Substitutions in a nanobody against an arrestin-like protein from Verrucomicrobiota

The surface this nanobody covered was a patch of beta strands and adjoining loops, mixing hydrophobic side chains with small polar and acidic ones. It belonged to an arrestin-like N-terminal domain-containing protein from Verrucomicrobiota, of which the sequence here may be a single domain. Every structure and outcome below was computed, and none comes from a binding measurement.

Target sequence: MTDSLFIDIPKDQYAPGSTIRGTILWALERSPQELSLSLGWWTEGRGDKDAKVVEELHWETTQTSGEESFELNLPQSPYSFDGHLISLKWALELSVKKGKETCTLNLQVSPGSSPIELPLVDHARRRKLFSFRSN

Starting nanobody: EVQLVESGGGLVQAGGSLRLSCAASGSISGARILGWYRQAPGKQRVVVASIFSKGPILYSNSVKGRFTISRDNAKNTVYLQMNSLKPEDTAVYYCWLQLTKELDYWGQGTQVTVSS

Modelled complex:
């Protein structure tokens, strides 16, 4: 992680098919030609290694410091998982075309990434409110 | 229109410290970004430090751990504390305020010279 680039998102856990909204920030020692934000996944472990960049956004700028809003759509698959033999991980990566600066932010993409994974609210009268705040 | 006036520059020996101030003629609390830039002889003006309205503060790699940007909204002033100065820090330092993506203001600059 470099202190010259920053990815600001409200959370790092998302459901498949949802939208990631956030802001990129930068303060670089030289004018970038282009900033790129990649959304992708990769596998780790004993099996074949796979990786895919699902979506990539680009900003052309000469400003050495700045801020840009972004919106990225997650696909329906694959999900994040930590298996005994293989794991699948997701991340955002912000990089500079003319330089080595990068910033990586790990994500968790899985069904039930909200605070509540319950499939259905029981009809019991004791049900108060849907509260989806995780602790 | 906002006017920005820097002060606190000067000549200092390597290893020394300086504190720059930037007084704004108007409120700085609404700015998207507040920053300090510097321009060394023969080079382009580049960022040193930025305070973003969203909260983060970012520093260029060459000054991390040595420089600290701060603000005082009541005084409409931005500061740059520069410690452990090196000859490579010799430059004109400019205060910068970005009000919108298309509207920003620059100070006139203050010279900082670091002798070996």
């Amino acid at each position: 992680m470099t202190d010259s680039l920053f990815i600001d998102i409200p959370k790092d856990q998302y459901a498949p098919g949802s939208t990631i909204r956030g802001t990129i920030l930068w303060a670089l020692e030289r004018s970038p030609q282009e900033l790129s934000l990649s959304l992708g996944w990769w596998t780790e472990g004993r099996g074949d290694k796979d990786a895919k960049v699902v979506e990539e956004l680009h900003w052309e700028t000469t400003q050495t410091s700045g801020e840009e809003s972004f919106e990225l759509n997650l696909p329906q698959s694959p999900y994040s998982f930590d298996g005994h033999l293989i794991s699948l991980k997701w991340a955002l990566e912000l990089s500079v075309k003319k330089g080595k600066e990068t910033c990586t932010l790990n994500l968790q993409v899985s069904p039930g990434s909200s605070p509540i994974e319950l499939p259905l609210v029981d009809h019991a009268r004791r049900r108060k409110l849907f509260s989806f705040r995780s602790n | 229109e906002v006017q920005l006036v820097e002060s606190g520059g000067g000549l200092v020996q390597a290893g020394g410290s300086l504190r720059l101030s930037c007084a704004a003629s108007g409120s700085i609390s609404g700015a998207r970004i507040l920053g300090w830039y510097r321009q060394a002889p023969g080079k382009q003006r580049v960022v040193v430090a930025s305070i973003f309205s969203k909260g983060p503060i970012l520093y260029s790699n060459s000054v991390k751990g040595r420089f600290t940007i701060s603000r005082d909204n009541a005084k409409n002033t931005v500061y740059l504390q520069m410690n452990s100065l090196k000859p490579e820090d010799t430059a004109v330092y400019y205060c910068w305020l970005q009000l919108t993506k298309e509207l920003d203001y620059w100070g006139q600059g203050t010279q900082v010279t670091v002798s070996s």

Numbering runs sequentially along each chain and follows no antibody scheme. Every substitution was made in the binder and judged against the parent sequence, meaning the best design at that point.

1. F to L at position 52 and P to D at position 56, both in CDR2, ranked far worse than the starting nanobody. F52 had rested against target L25, G66 and E67, and P56 against target F6 and L25. The variant could not be placed reliably. Losing an aromatic ring or putting a carboxylate beside hydrophobic residues could each have been costly, but the trial did not separate them.

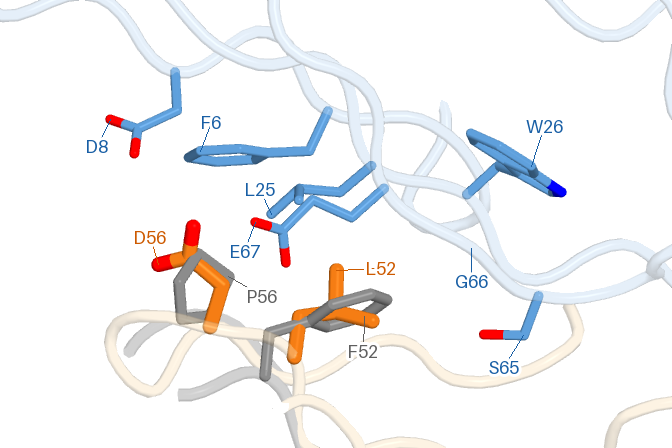
F to L at position 52 and P to D at position 56, laid onto the parent pose, with old side chains gray, new ones orange and target residues, including F6, L25 and G66, blue. Dashes in these pictures mark polar contacts in a single prediction; only those that persist from model to model count as bonds in the text.

2. F to W at position 52 made predicted binding much weaker. No dependable binding mode replaced the phenylalanine's packing on target L25, G66 and E67. Aromatic character alone was therefore not enough, perhaps because the larger indole did not fit the same space.

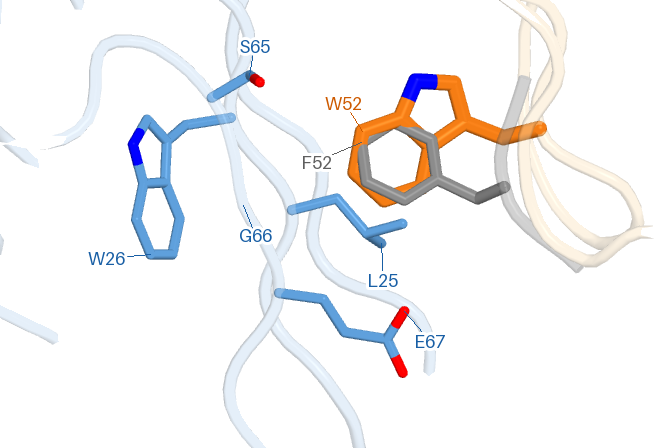
F to W at position 52, beside target L25, G66 and E67.

3. S to H at position 50 with L to Y at position 58, both in CDR2, was predicted to be very harmful. S50 had hydrogen bonded to target S65, while L58 had lain across target F6, L25, W26 and A27. The variant's placement was uncertain. Both replacements were bulkier, so crowding at either site was plausible.

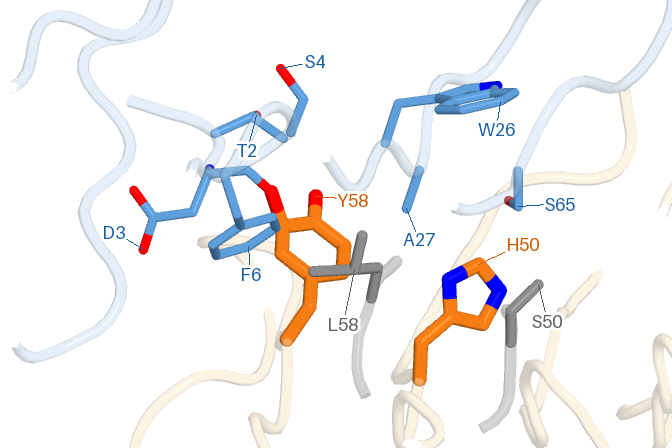
S to H at position 50 and L to Y at position 58, near target F6, W26, A27 and S65.

4. With F to L at position 52 and Y to K at position 59, the nanobody was expected to be a much weaker binder. Y59, also in CDR2, had only grazed target D3, S4 and A27, whereas F52 had been packed against the strands. That made position 52 the more obvious suspect, although there was no trustworthy complex in which to check.

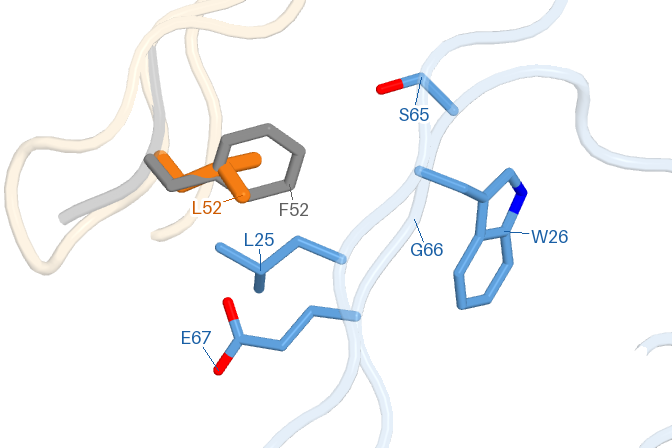
F to L at position 52, overlaid on the parent pose by target L25, G66 and E67.

5. Y to W at position 59 gave a far lower predicted affinity. Tryptophan brushed target D3, S4 and A27 just as lightly as tyrosine had, and nearby binder N61 lost its hydrogen bond to target S4. These small differences did not readily explain so large a drop.

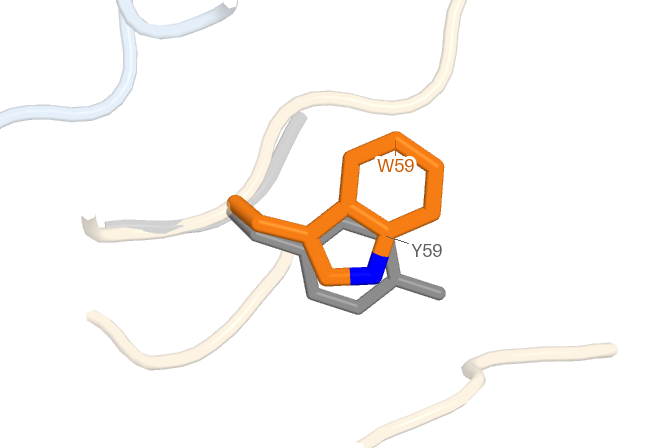
Y to W at position 59, with no target residue near enough to be drawn.

6. S to G at position 50 together with F to V at position 52 ranked far worse. Glycine removed the hydroxyl that had bonded to target S65, and valine lacked the reach of the ring that had covered target L25 and G66. Either loss might explain why no convincing complex emerged.

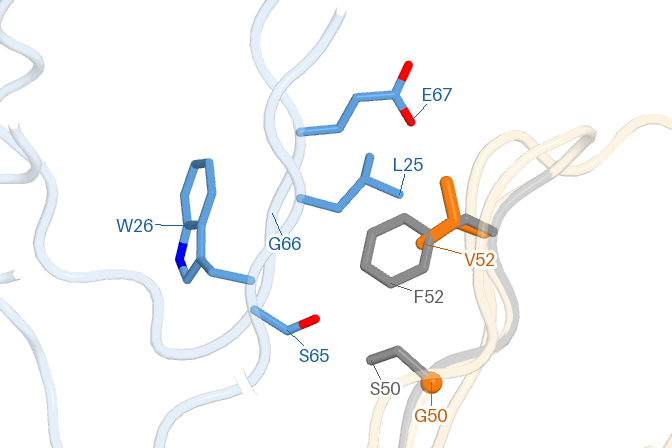
S to G at position 50 and F to V at position 52, laid onto the parent pose near target L25, S65 and G66.

7. For F to L at position 52 paired with Y to L at position 59, predicted binding was far weaker. The substitutions removed one ring from target L25, G66 and E67 and another from the fringe near target D3, and left the binding mode unresolved. Keeping both positions hydrophobic was evidently insufficient.

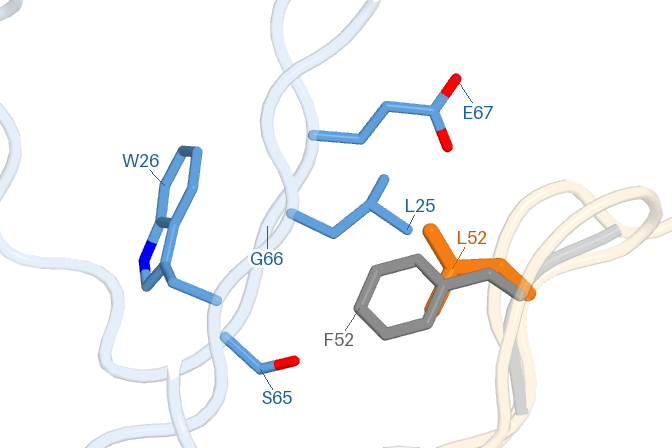
F to L at position 52, superposed on the parent pose beside target L25, W26 and G66.

8. Y to V at position 59, on its own, was predicted to be very harmful. The nanobody no longer had a reliable position on the target, which tyrosine's slight contact with target D3, S4 and A27 did not explain. One possibility was that beta-branched valine altered the local backbone next to binder L58.

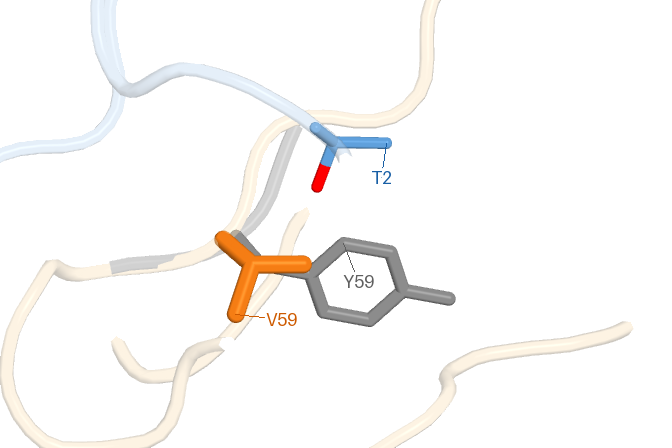
Y to V at position 59, with target T2.

9. F to L at position 52 and K to Y at position 101, in CDR3, lowered predicted affinity sharply. K101 had formed a salt bridge with target E68, which neutral tyrosine could not reproduce, and the ring over target L25 and G66 went at the same time. The resulting complex was uncertain, and neither substitution could be blamed individually.

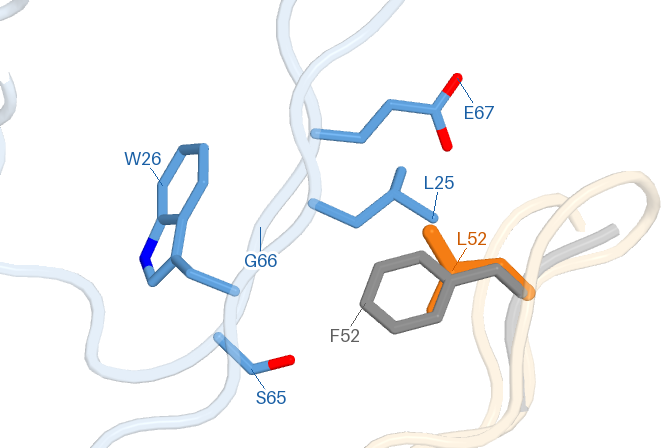
F to L at position 52, laid onto the parent pose with target L25 and S65 to E67.

10. The variant with F to V at position 52 and P to E at position 56 was expected to be a far weaker binder. Both original residues had touched target L25, and the new pair yielded no credible placement. Valine may have left a gap, while glutamate would have brought negative charge toward hydrophobic F6 and acidic D8 on the target.

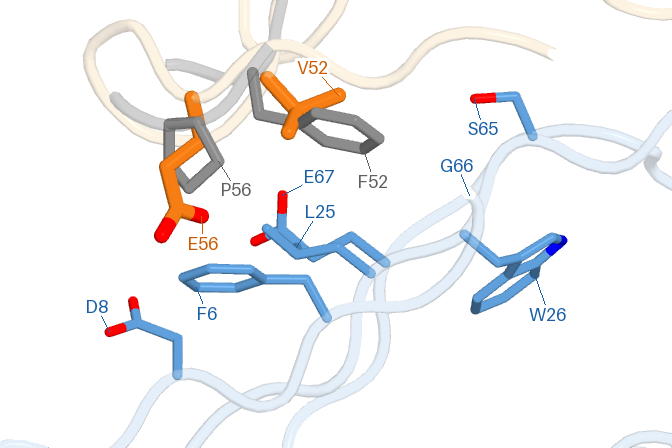
F to V at position 52 and P to E at position 56, overlaid on the parent pose near target F6, D8, L25 and G66.

11. F to V at position 52 alone ranked far worse, so the starting nanobody remained the parent sequence. Exchanging the ring that lay on target L25, G66 and E67 for valine was enough to lose a well-defined complex. Glycine leaves a strand's backbone exposed, and a flat ring probably covered target G66 better than a short, branched side chain could.

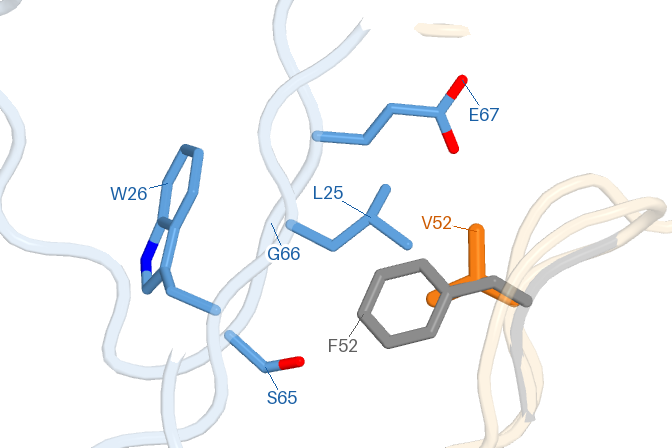
F to V at position 52, superposed on the parent pose by target L25, G66 and E67.

12. K to R at position 54 and Y to S at position 59, both in CDR2, ranked better, and the pair was carried forward in the new parent sequence. K54 had simply leaned on target T23. R54 kept that contact, added a hydrogen bond to T23 and formed salt bridges with target D8 and E67, as suits a broad guanidinium group that can engage several partners. At position 59, tyrosine's glancing contacts gave way to a hydrogen bond between the backbones of S59 and target D3. Elsewhere, binder R32 in CDR1 gained a salt bridge to target E67 and binder L58 reached target D3, while binder N61 lost its bond to target S4. A better match to the acidic surface was a reasonable explanation, but neither substitution was tested alone.

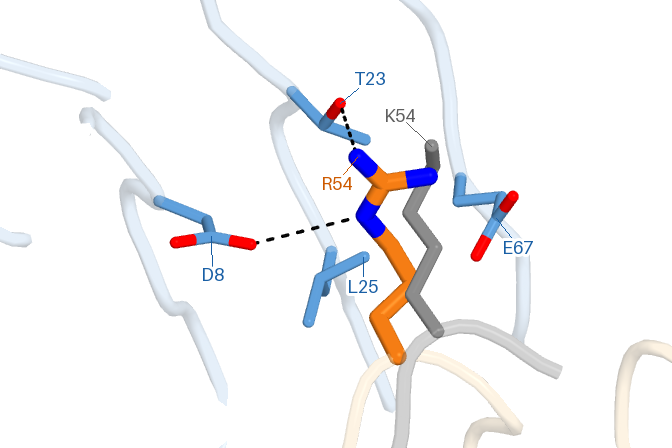
K to R at position 54, among target D8, T23, L25 and E67.

13. P to K at position 56 made predicted binding stronger, and this variant became the parent sequence. Lysine lay against target F6 and L25 as proline had, presumably using the hydrocarbon part of its side chain. The contact changes were elsewhere. Binder S53 gained hydrogen bonds to target E67 through its backbone and side chain, and binder R32 traded its salt bridge and packing with E67 for a hydrogen bond to that residue's backbone. Binder V46 lost contact with target E29. Removing proline's constraint may have let CDR2 settle differently, and a positive charge may have suited this acidic neighborhood, although K56 formed no salt bridge itself.

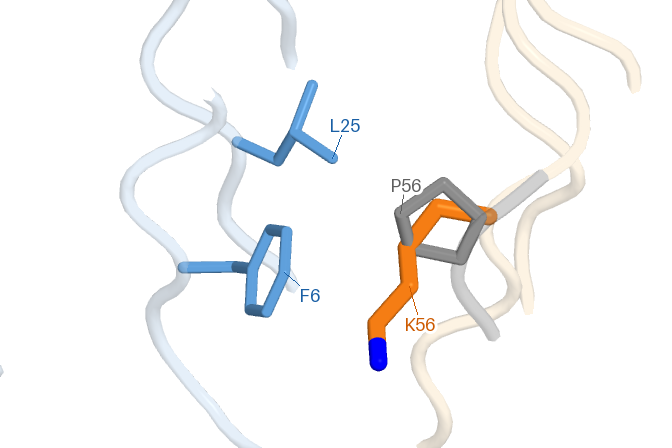
P to K at position 56, next to target F6 and L25.

14. K to L at position 56 with L to G at position 58 was predicted to be very harmful relative to the updated parent sequence. L56 kept target L25 but lost F6. Where L58 had covered target F6, L25, W26 and A27, glycine only skimmed F6 and A27. In the framework, binder V46 and K64 also came away from target T64 and D3, respectively. Uncovering the hydrophobic patch was the likely cost, and both substitutions contributed to that exposure.

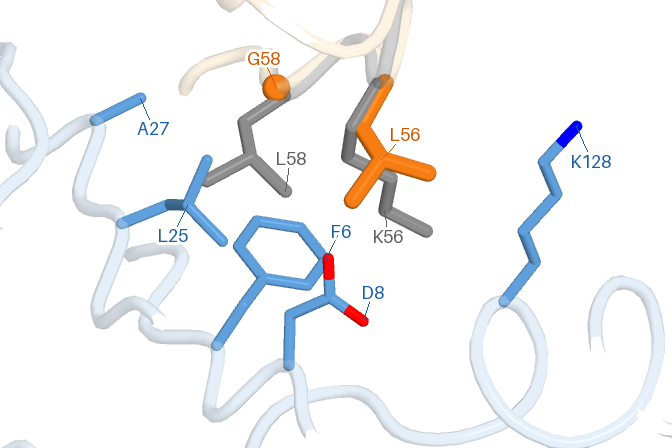
K to L at position 56 and L to G at position 58, with the parent binder laid onto the new pose near target F6, L25 and A27.

15. F to L at position 52, now by itself, gave a much lower predicted affinity. In this parent sequence F52 sat on target L25 and G66, and with leucine the nanobody could not be placed with confidence. This suggested that flatness and fit mattered beyond hydrophobicity, and that L52 could have been enough to account for the earlier pairs containing it.

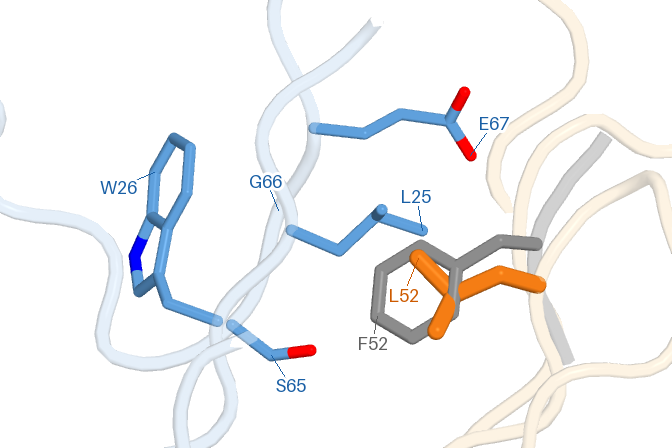
F to L at position 52, facing target L25, G66 and E67.

16. S to R at position 50 and D to T at position 104, in CDR3, ranked far worse. S50 had hydrogen bonded to target S65, while D104 had made only marginal contact with target Q63. No reliable complex was obtained. Arginine may have been too long for a site that serine already spanned, though an effect of T104 could not be excluded.

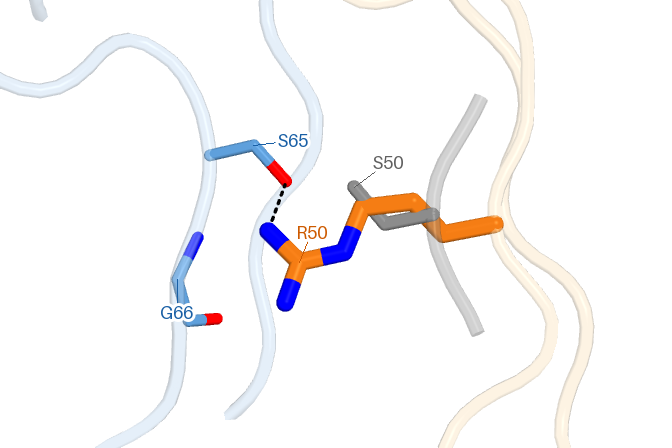
S to R at position 50, by target S65 and G66.

17. After S to K at position 50 and L to M at position 58, predicted binding was much weaker. Lysine replaced the short hydrogen-bonding partner of target S65, and flexible methionine replaced the leucine on target F6, L25, W26 and A27. The binding geometry was left in doubt. Crowding at position 50 again fitted the result, but so did poorer packing at position 58.

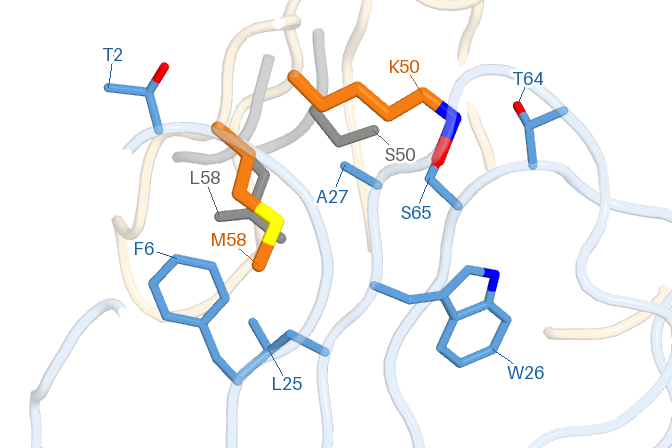
S to K at position 50 and L to M at position 58, near target F6, L25, A27 and S65.

18. F to G at position 52 produced what was expected to be a far weaker binder. The packing on target L25 and G66 dwindled to faint contact with L25 and E67, and the nanobody shifted on the surface. Hydrogen bonds from binder S50 to target S65 and from binder N61 to target S4 disappeared too, suggesting that the ring helped hold the wider interface in register.

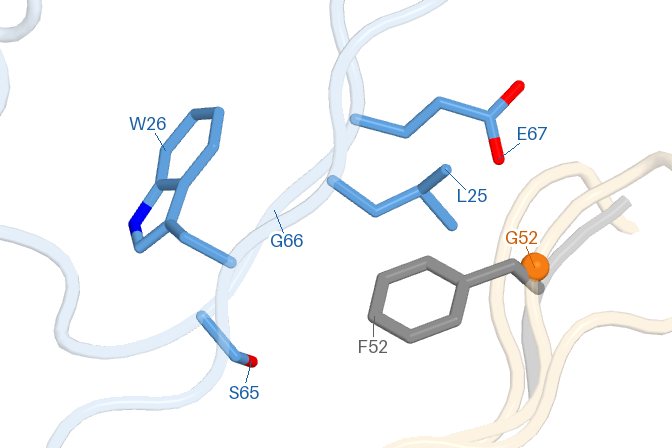
F to G at position 52, with target L25, S65, G66 and E67.

The best design overall came from trial 13 and carried K to R at position 54, P to K at position 56 and Y to S at position 59. It ranked far better than the starting nanobody, and its interface was predicted with confidence.

Final nanobody: EVQLVESGGGLVQAGGSLRLSCAASGSISGARILGWYRQAPGKQRVVVASIFSRGKILSSNSVKGRFTISRDNAKNTVYLQMNSLKPEDTAVYYCWLQLTKELDYWGQGTQVTVSS

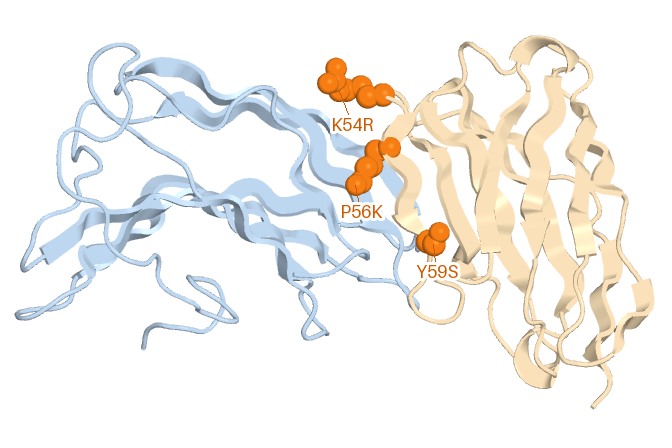
The whole final complex, with the target pale blue, the binder pale orange and the side chains that differ from the start as orange spheres.

For this target, the predictions favored a closely fitted CDR2, with phenylalanine at position 52 over target L25 and G66, leucine at 58 across target F6, L25, W26 and A27, and a small hydrogen-bonding serine at 50 facing target S65. The evidence was firmest at position 52, where W, L, V and G each ranked far worse alone. Positions 50 and 58 were only ever changed as part of a pair.

Around that core, the predictions favored basic and polar partners for the target's acids. In the final model, binder R54 paired with target D8, binder K101 paired with target E68, and binder R32 and S53 hydrogen bonded to target E67. Lysine was preferred to proline at position 56, over target F6 and L25. Framework residues, which were not varied, extended the interface: binder Y37, V46 and V47 met the target around T64 and S65, and binder N61, S62 and K64 met the loops bearing D3, S4 and E29.

The predictions argued against replacing F52, against tryptophan or valine at position 59 and, less directly, against bulk at 50, acids at 56 or loss of the side chain at 58. They favored keeping the hydrophobic patch covered, with lysine at 56 and with arginine at 54 and serine at 59 taken together.